Researcher: The target is cytoplasmic dynein 1 intermediate chain 2, possibly just one domain of it, and the binder is a 68-residue minibinder.

Target: MNSKAGISEMFEGHQGPITGIHCHAAVGAVDFSHLFVTSSFDWTVKLWTTKNNKPLYSFEDNSDYVYDVMWSPTHPALFACVDGMGRLDLWNLNNDTEVPTASISVEGNPALNRVRWTHSGREIAVGDSEGQIVIYDVGEQIAVPRNDEWARFGRTLAEINANRADAEEEAATRIPA

Starting binder: RRFSSADRARLRELNARVRAQGVEIPGDSFFAAIREDPSILDGVDLSEDDKDLLVDFARSTGERIRLN

Structure prediction before any mutation:
């Protein structure tokens, strides 16, 4: 990067158009500015670090296009995503990487096209395919980080990365299921 | 019908294959489009078993399936 303008590195892994990219925004005791999340028509959200061109984790819980994804501005381990089946998911990676901490299905299942946290991190705005905008109150128990939340997320990321490395080693060796 | 983790992984793969063929899927939801008109798949190069899986899943999305 520093000596030449151009492509620094390519981050390949999505199998469809990317619909959203959001860099980590919550400022605190540990620097996570190297993290970003992506959403795609391949039905996944992926977690990345700028330090590695392979995804750290792939969230495969959605069963339709994922239209948008955004980190909480105040909670380091929390992000929201929305999909084409009317689902709004809140992920707290310090709670669980396999199931959302909260999930809301909009009646009638209109596609949800955009998601944005308000600056306080207490509310989420969601826009849908019918032109409606809904504001959700996230609740203090979800929205507000604990004092040690940044240190916890650092440990969670180390575990995610270790599991990714183990999975790559197992794929390189033949392990019967 | 219940859909295993293997079924869900296959559905994601089929989504990628449909998209790679340049097929236009109308609207904002992949499965809503298929539920509305399964014949969208007629021009798609997939096995009949794979097309049946897509249609079966599209029909099941009328029921809420939620974790927690």
């Amino acid at each position: 990067m520093n000596s030449k303008a151009g492509i620094s590195e390519m981050f390949e892994g999505h199998q469809g158009p990317i619909t959203g990219i959001h860099c980590h925004a919550a400022v605190g005791a540990v620097d996570f500015s190297h993290l970003f999340v992506t959403s795609s028509f391949d039905w996944t959200v992926k977690l990345w670090t700028t330090k590695n061109n392979k995804p750290l984790y792939s969230f495969e819980d959605n069963s339709d296009y994922v239209y948008d994804v955004m980190w909480s501005p105040t909670h380091p381990a929390l992000f929201a995503c929305v999909d084409g089946m009317g689902r709004l998911d809140l992920w707290n990676l310090n709670n669980d990487t396999e199931v959302p901490t909260a999930s809301i299905s909009v009646e009638g299942n209109p596609a949800l096209n955009r998601v944005r946290w308000t600056h306080s991190g207490r509310e989420i705005a969601v826009g849908d395919s019918e032109g409606q905008i809904v504001i959700y109150d996230v609740g203090e128990q979800i929205a507000v980080p604990r004092n040690d939340e940044w240190a916890r997320f650092g440990r969670t990321l180390a575990e995610i990365n270790a599991n990714r490395a183990d999975a790559e080693e197992e794929a390189a060796t033949r392990i019967p299921a | 019908r219940r859909f295993s983790s293997a079924d869900r992984a296959r559905l994601r793969e089929l989504n990628a294959r449909v998209r790679a063929q340049g097929v236009e899927i109308p609207g904002d939801s992949f499965f809503a489009a298929i539920r509305e008109d399964p014949s969208i798949l007629d021009g798609v190069d997939l096995s009949e078993d794979d097309k049946d899986l897509l249609v079966d899943f599209a029909r099941s999305t009328g029921e809420r399936i939620r974790l927690n």

What is the site like?

Modeller: It is mostly loops, with W43 and Y67 on strands. Nonpolar surface from the target's P17, F41, W43, Y65 and M85 mixes with its polar E60, D61, S63 and D64. All structures and binding outcomes here are predictions from modelled interfaces, not measurements.

Researcher: The first design makes R12N and S29W in the binder. R12, in helix 1, lies against target W43 and forms a salt bridge and hydrogen bond with E60. Loop residue S29 hydrogen-bonds to target D64 and touches G84. What happens?

Modeller: Predicted binding is far weaker, with no reliable placement of the binder. Asparagine gives up the charge, and tryptophan may crowd the loop, but the effects can't be separated.

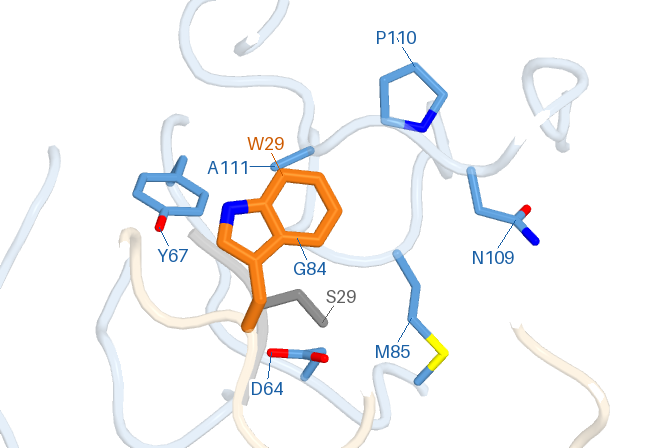
S29W is overlaid on the earlier pose near target D64 and G84, with the old side chain gray, the new one orange and the target blue. These views use one predicted model apiece and draw its polar contacts as dashes; only those that persist from model to model count as bonds in the text.

Researcher: What about S29M with L67N? Binder L67, in helix 4, has no lasting target contact.

Modeller: This is predicted to bind much worse, again without a trustworthy pose. Both replacements of S29 remove its hydroxyl and add bulk, so a small polar residue may suit that spot.

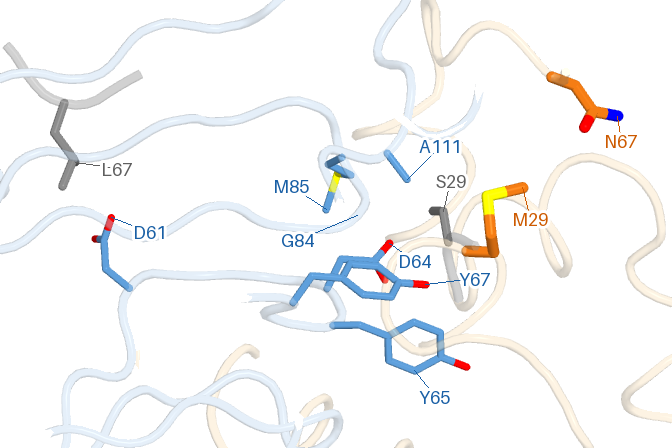
S29M and L67N are overlaid on the earlier pose near target D61, D64 and M85.

Researcher: Next are A16I and F30Y. A16, in helix 1, grazes target Q15. F30, in helix 2, rests on target W43 and Y65, its backbone bonded to D64.

Modeller: Computed binding goes up sharply, making this the running best. I16 sits more fully against Q15, and Y30 keeps the phenylalanine's contacts. Better surface coverage may explain the gain, though neither substitution is isolated.

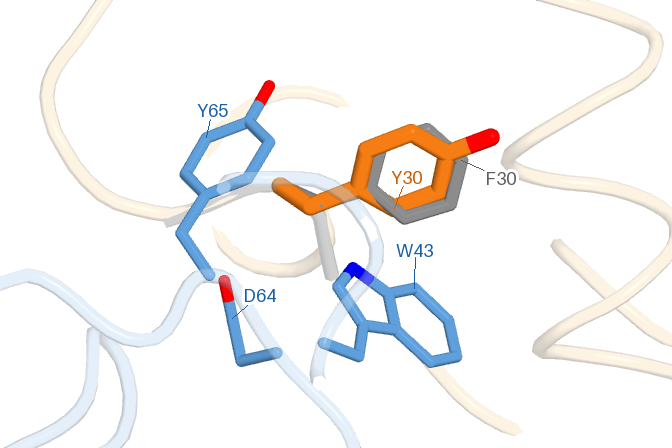
F30Y is shown with target W43, D64 and Y65.

Researcher: On that design, what do L11I and R64M do? L11, in helix 1, touches target W43, and R64, in helix 4, brushes target N109.

Modeller: They are expected to hurt badly, and the pose becomes uncertain. Isoleucine's branching may disturb helix 1, but there are no dependable contacts to explain the loss.

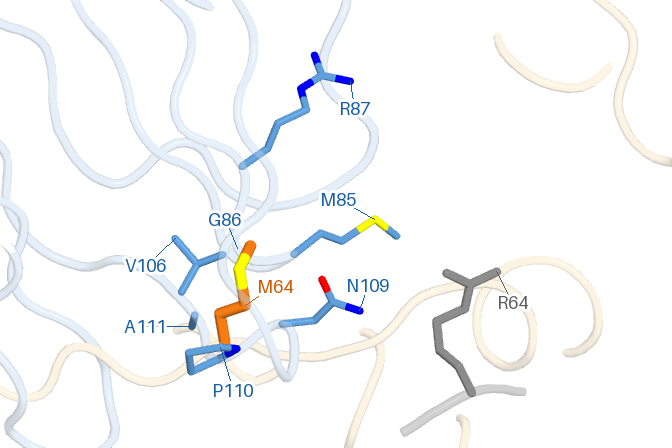
R64M is overlaid on the earlier pose near target M85, R87 and N109.

Researcher: And N15I with Y30R? N15, in helix 1, touches target W43 and hydrogen-bonds to the backbone of F41. Y30 lies on W43 and Y65.

Modeller: The pair is predicted to weaken binding greatly, leaving no credible pose. Arginine may be a poor replacement for a ring nestled against other aromatics.

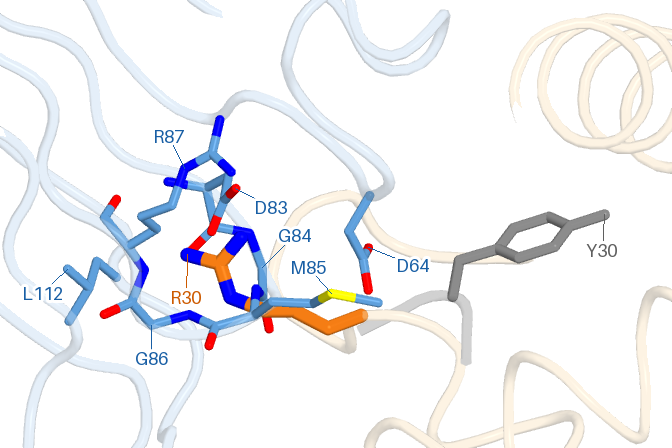
Y30R is overlaid on the earlier pose near target D64, G84 and M85.

Researcher: Then F31K and R64Q. In the running best, F31 of helix 2 contacts target W43 and M85, while R64 just reaches N109.

Modeller: Predicted binding is much stronger, and both carry forward. K31 still touches M85, and its backbone bonds to target D64, while Q64 makes no persistent contact. Elsewhere, binder R66 forms a salt bridge with target D61, R19 bonds to Y65, and F57 reaches W43. The gain may come from this wider adjustment.

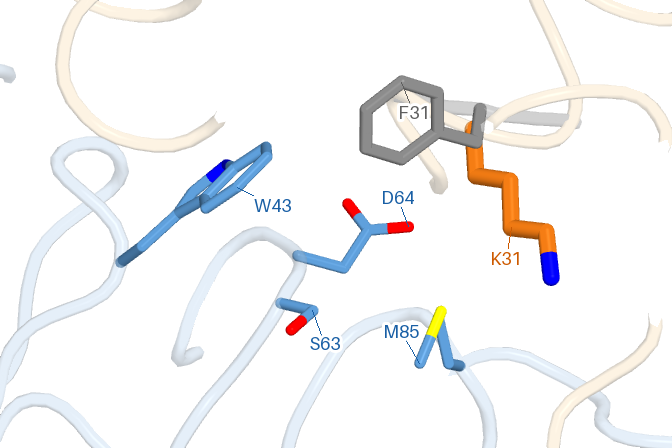
F31K is shown with target W43, D64 and M85.

Researcher: How do R12N and F57Y fare? R12 pairs with target E60, and F57, in helix 4, sits against target W43 and S63.

Modeller: Computed binding drops steeply. N12 keeps W43 but loses E60, and Y57 retains only S63. Either loss could account for it.

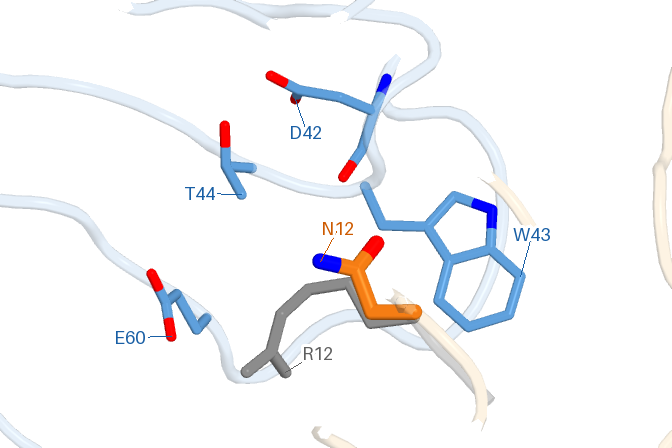
R12N is shown with target W43, T44 and E60.

Researcher: What of N15V and R66I? N15 bonds to the backbone of target F41. R66, in helix 4, pairs with target D61 but lies near the like-charged R87.

Modeller: This design is predicted to bind far worse. V15 touches only W43, I66 has no regular partner, and binder R19 loses its bond to Y65. Those polar interactions may be lost with too little packing in return.

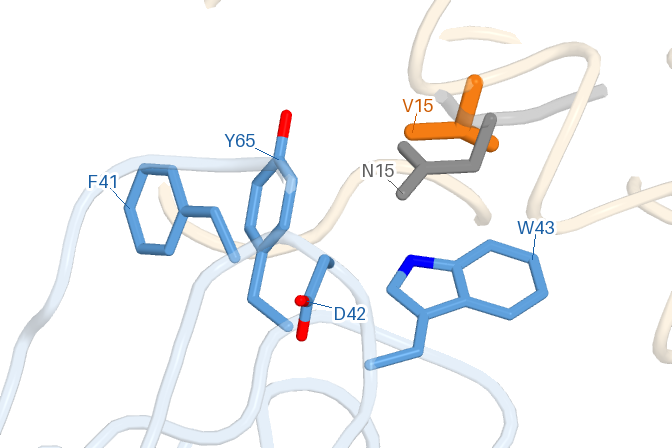
N15V is shown with target F41, D42 and W43.

Researcher: Now N15I with K31N. N15 still contacts target F41 and W43, and K31 meets M85 and D64.

Modeller: These are predicted to strengthen binding, giving a new running best. I15 trades the hydrogen bond for contact with D42 alongside W43. N31 keeps the backbone bond to D64 and adds side-chain bonds to D64 and the backbone of S63, plausibly anchoring helix 2. Since isoleucine is accepted here, Y30R looks the likelier cause of the earlier loss.

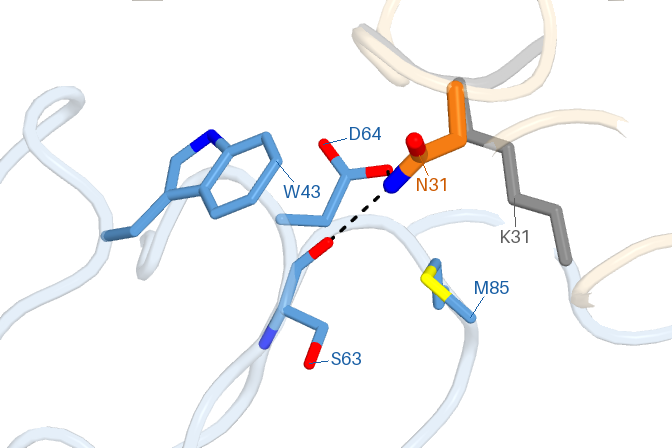
K31N is shown with target W43, S63 and D64.

Researcher: What about D28P and Q64G? Loop residue D28 touches target S129 and bonds to Y67 through its backbone. Q64 has no stable partner.

Modeller: Predicted binding is about the same, so the running best stays. P28 preserves both interactions and adds target A111, while G64 remains unengaged. Neither original side chain seems essential.

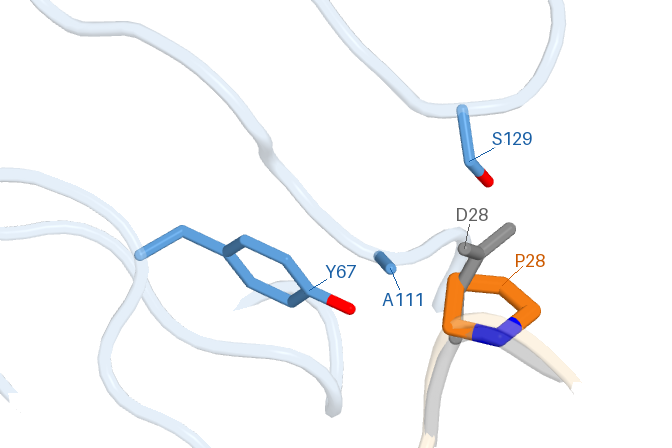
D28P is shown with target Y67, A111 and S129.

Researcher: Next, R19W and T61A. R19, in helix 1, rests on target P17, and T61, in helix 4, on target M85.

Modeller: Computed binding goes down. W19 covers P17 and F41, and A61 still touches M85, so the contacts don't explain the decline.

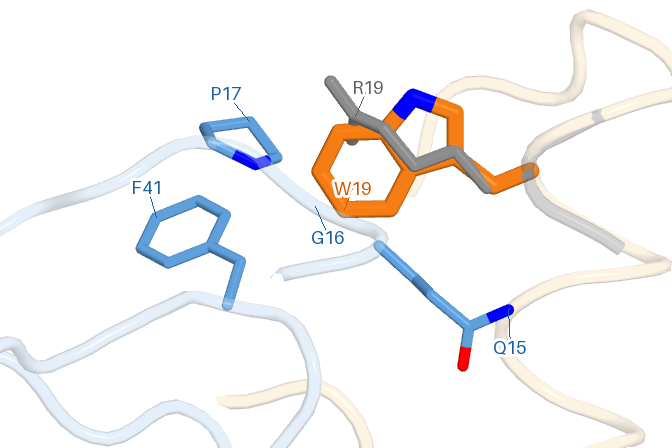
R19W is shown with target P17 and F41.

Researcher: And R8Y with R19L? R8, in helix 1, hydrogen-bonds to target S63, and R19 lies on P17.

Modeller: They are expected to hurt. Y8 only skims S63, L19 shifts to target F41, and binder R12 loses W43. Helix 1 may be less well seated, and it carries less positive charge toward an acidic site.

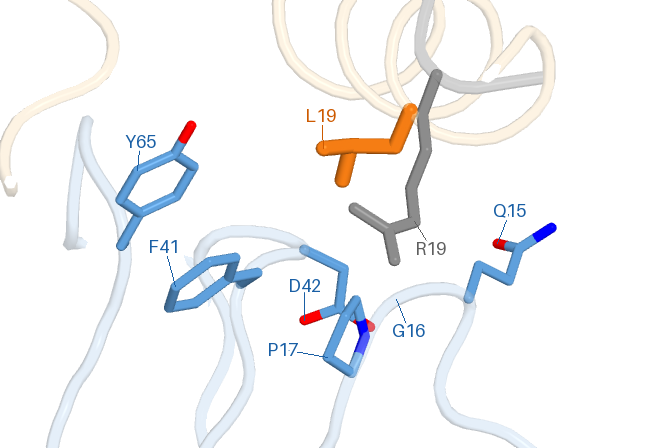
R19L is shown with target P17, F41 and Y65.

Researcher: What if it is R12K and R19Q, with R12 on target W43 and E60, and R19 on P17?

Modeller: Predicted binding is weaker. K12 reproduces the arginine's contacts, but Q19 leaves P17 and only grazes target Q15, G16, F41 and Y65. That hints at position 19, without clearing lysine.

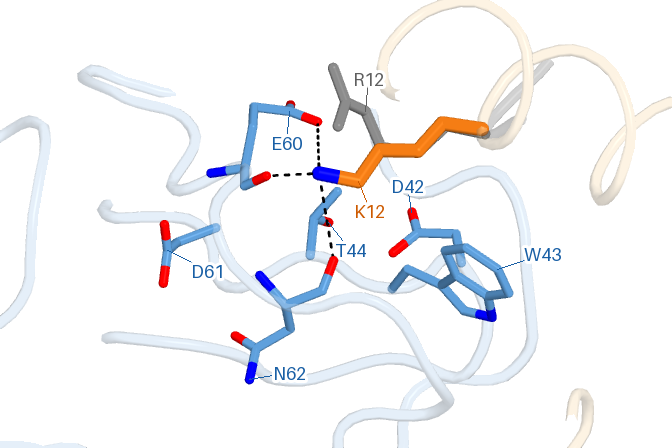
R12K is shown with target W43, E60 and D61.

Researcher: Then R19M and T61V, where the old residues touch target P17 and M85 respectively?

Modeller: Computed binding is essentially unchanged, and neither is kept. M19 lies along target G16 and P17, and V61 holds M85. A long, flexible side chain may matter more than charge at 19, and the hydroxyl at 61 appears dispensable.

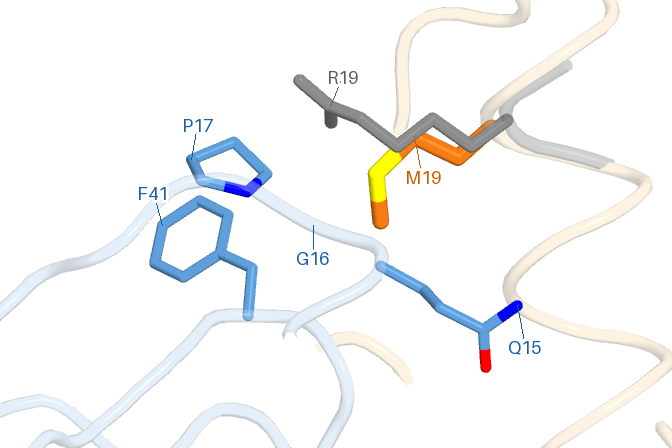
R19M is shown with target G16 and P17.

Researcher: How about I16A and S39D? I16 contacts target Q15, while S39, in helix 3, has no consistent contact.

Modeller: The design is predicted to bind worse. A16 still meets Q15, and D39 stays off the target. Alanine presumably buries less surface, consistent with the earlier gain involving A16I, though the added negative charge could contribute.

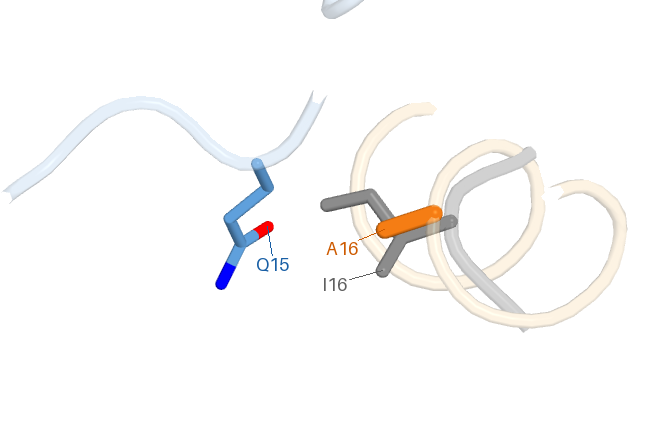
I16A is shown with target Q15.

Researcher: Next come Y30W and N31D. Y30 sits on target W43 and Y65, and N31 bonds to S63 and D64.

Modeller: Predicted binding is far weaker, and no pose is convincing. Aspartate can't donate the amide's hydrogen bonds and would probably repel D64. Tryptophan may also be too large.

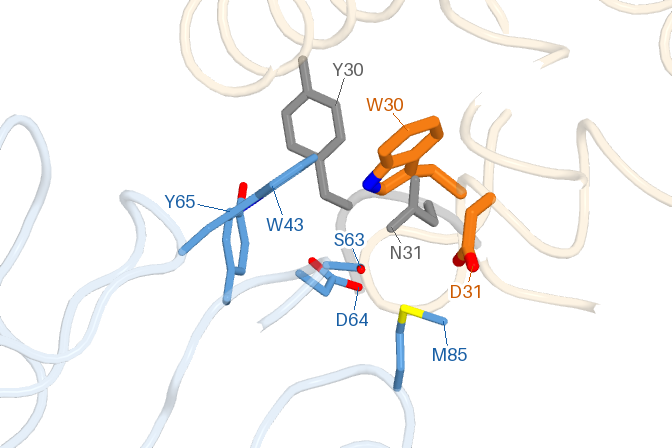
N31D and Y30W are shown with target W43, S63, D64 and Y65.

Researcher: And D28N with F57Y? D28 contacts target Y67 and S129, and F57 contacts W43 and S63.

Modeller: These are expected to hurt severely, with the binder's position left in doubt. Position 28 accepted proline, whereas both designs containing F57Y fare badly, so I suspect the added hydroxyl fits poorly.

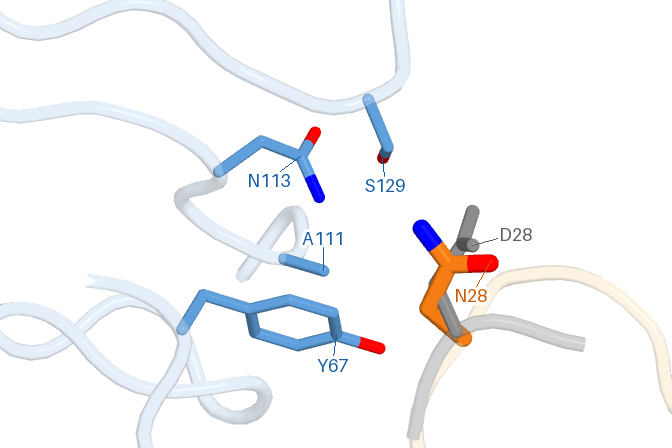
D28N is shown with target Y67, A111 and S129.

Researcher: What do I15F and F57Q do? I15 lies against target D42 and W43, and F57 against W43 and S63.

Modeller: Computed binding falls a long way. F15 adds target Y65, and Q57 touches W43 and bonds to S63, but binder R12 loses its bond to the backbone of E60. The new ring may displace helix 1, or glutamine may fill the space at 57 poorly.

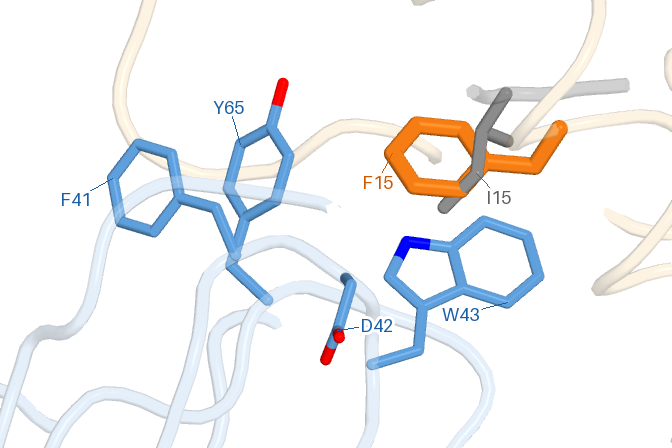
I15F is shown with target D42, W43 and Y65.

Researcher: Which design is best overall?

Modeller: The one reached with N15I and K31N. Relative to the start it carries N15I, A16I, F30Y, F31N and R64Q, and it is predicted to bind far better, with a confidently modelled interface.

Final binder: RRFSSADRARLRELIIRVRAQGVEIPGDSYNAAIREDPSILDGVDLSEDDKDLLVDFARSTGEQIRLN

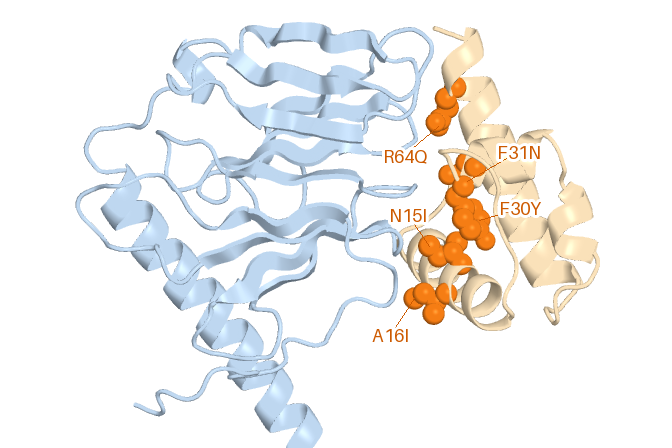
The final complex has the target in pale blue, the binder in pale orange and side chains that differ from the start as orange spheres.

Researcher: So what does this target want?

Modeller: The predictions favor surrounding target W43 with the binder's I15, Y30, F57 and R12, with R12 also pairing with E60. The target's S63 and D64 suit hydrogen-bonding partners, here R8, a small S29 and a neutral N31. At the edges, they favor isoleucine at 16 against Q15, arginine or methionine at 19 over P17, and threonine or valine at 61 against M85. Binder position 28 contributes a backbone bond to Y67, and 64 needs no long side chain.

They argue against bulk at 29, arginine or tryptophan at 30, an acid at 31, asparagine at 12 and polar replacements for F57. Because substitutions came in pairs, these preferences are inferences, and extra contacts alone don't ensure stronger predicted binding.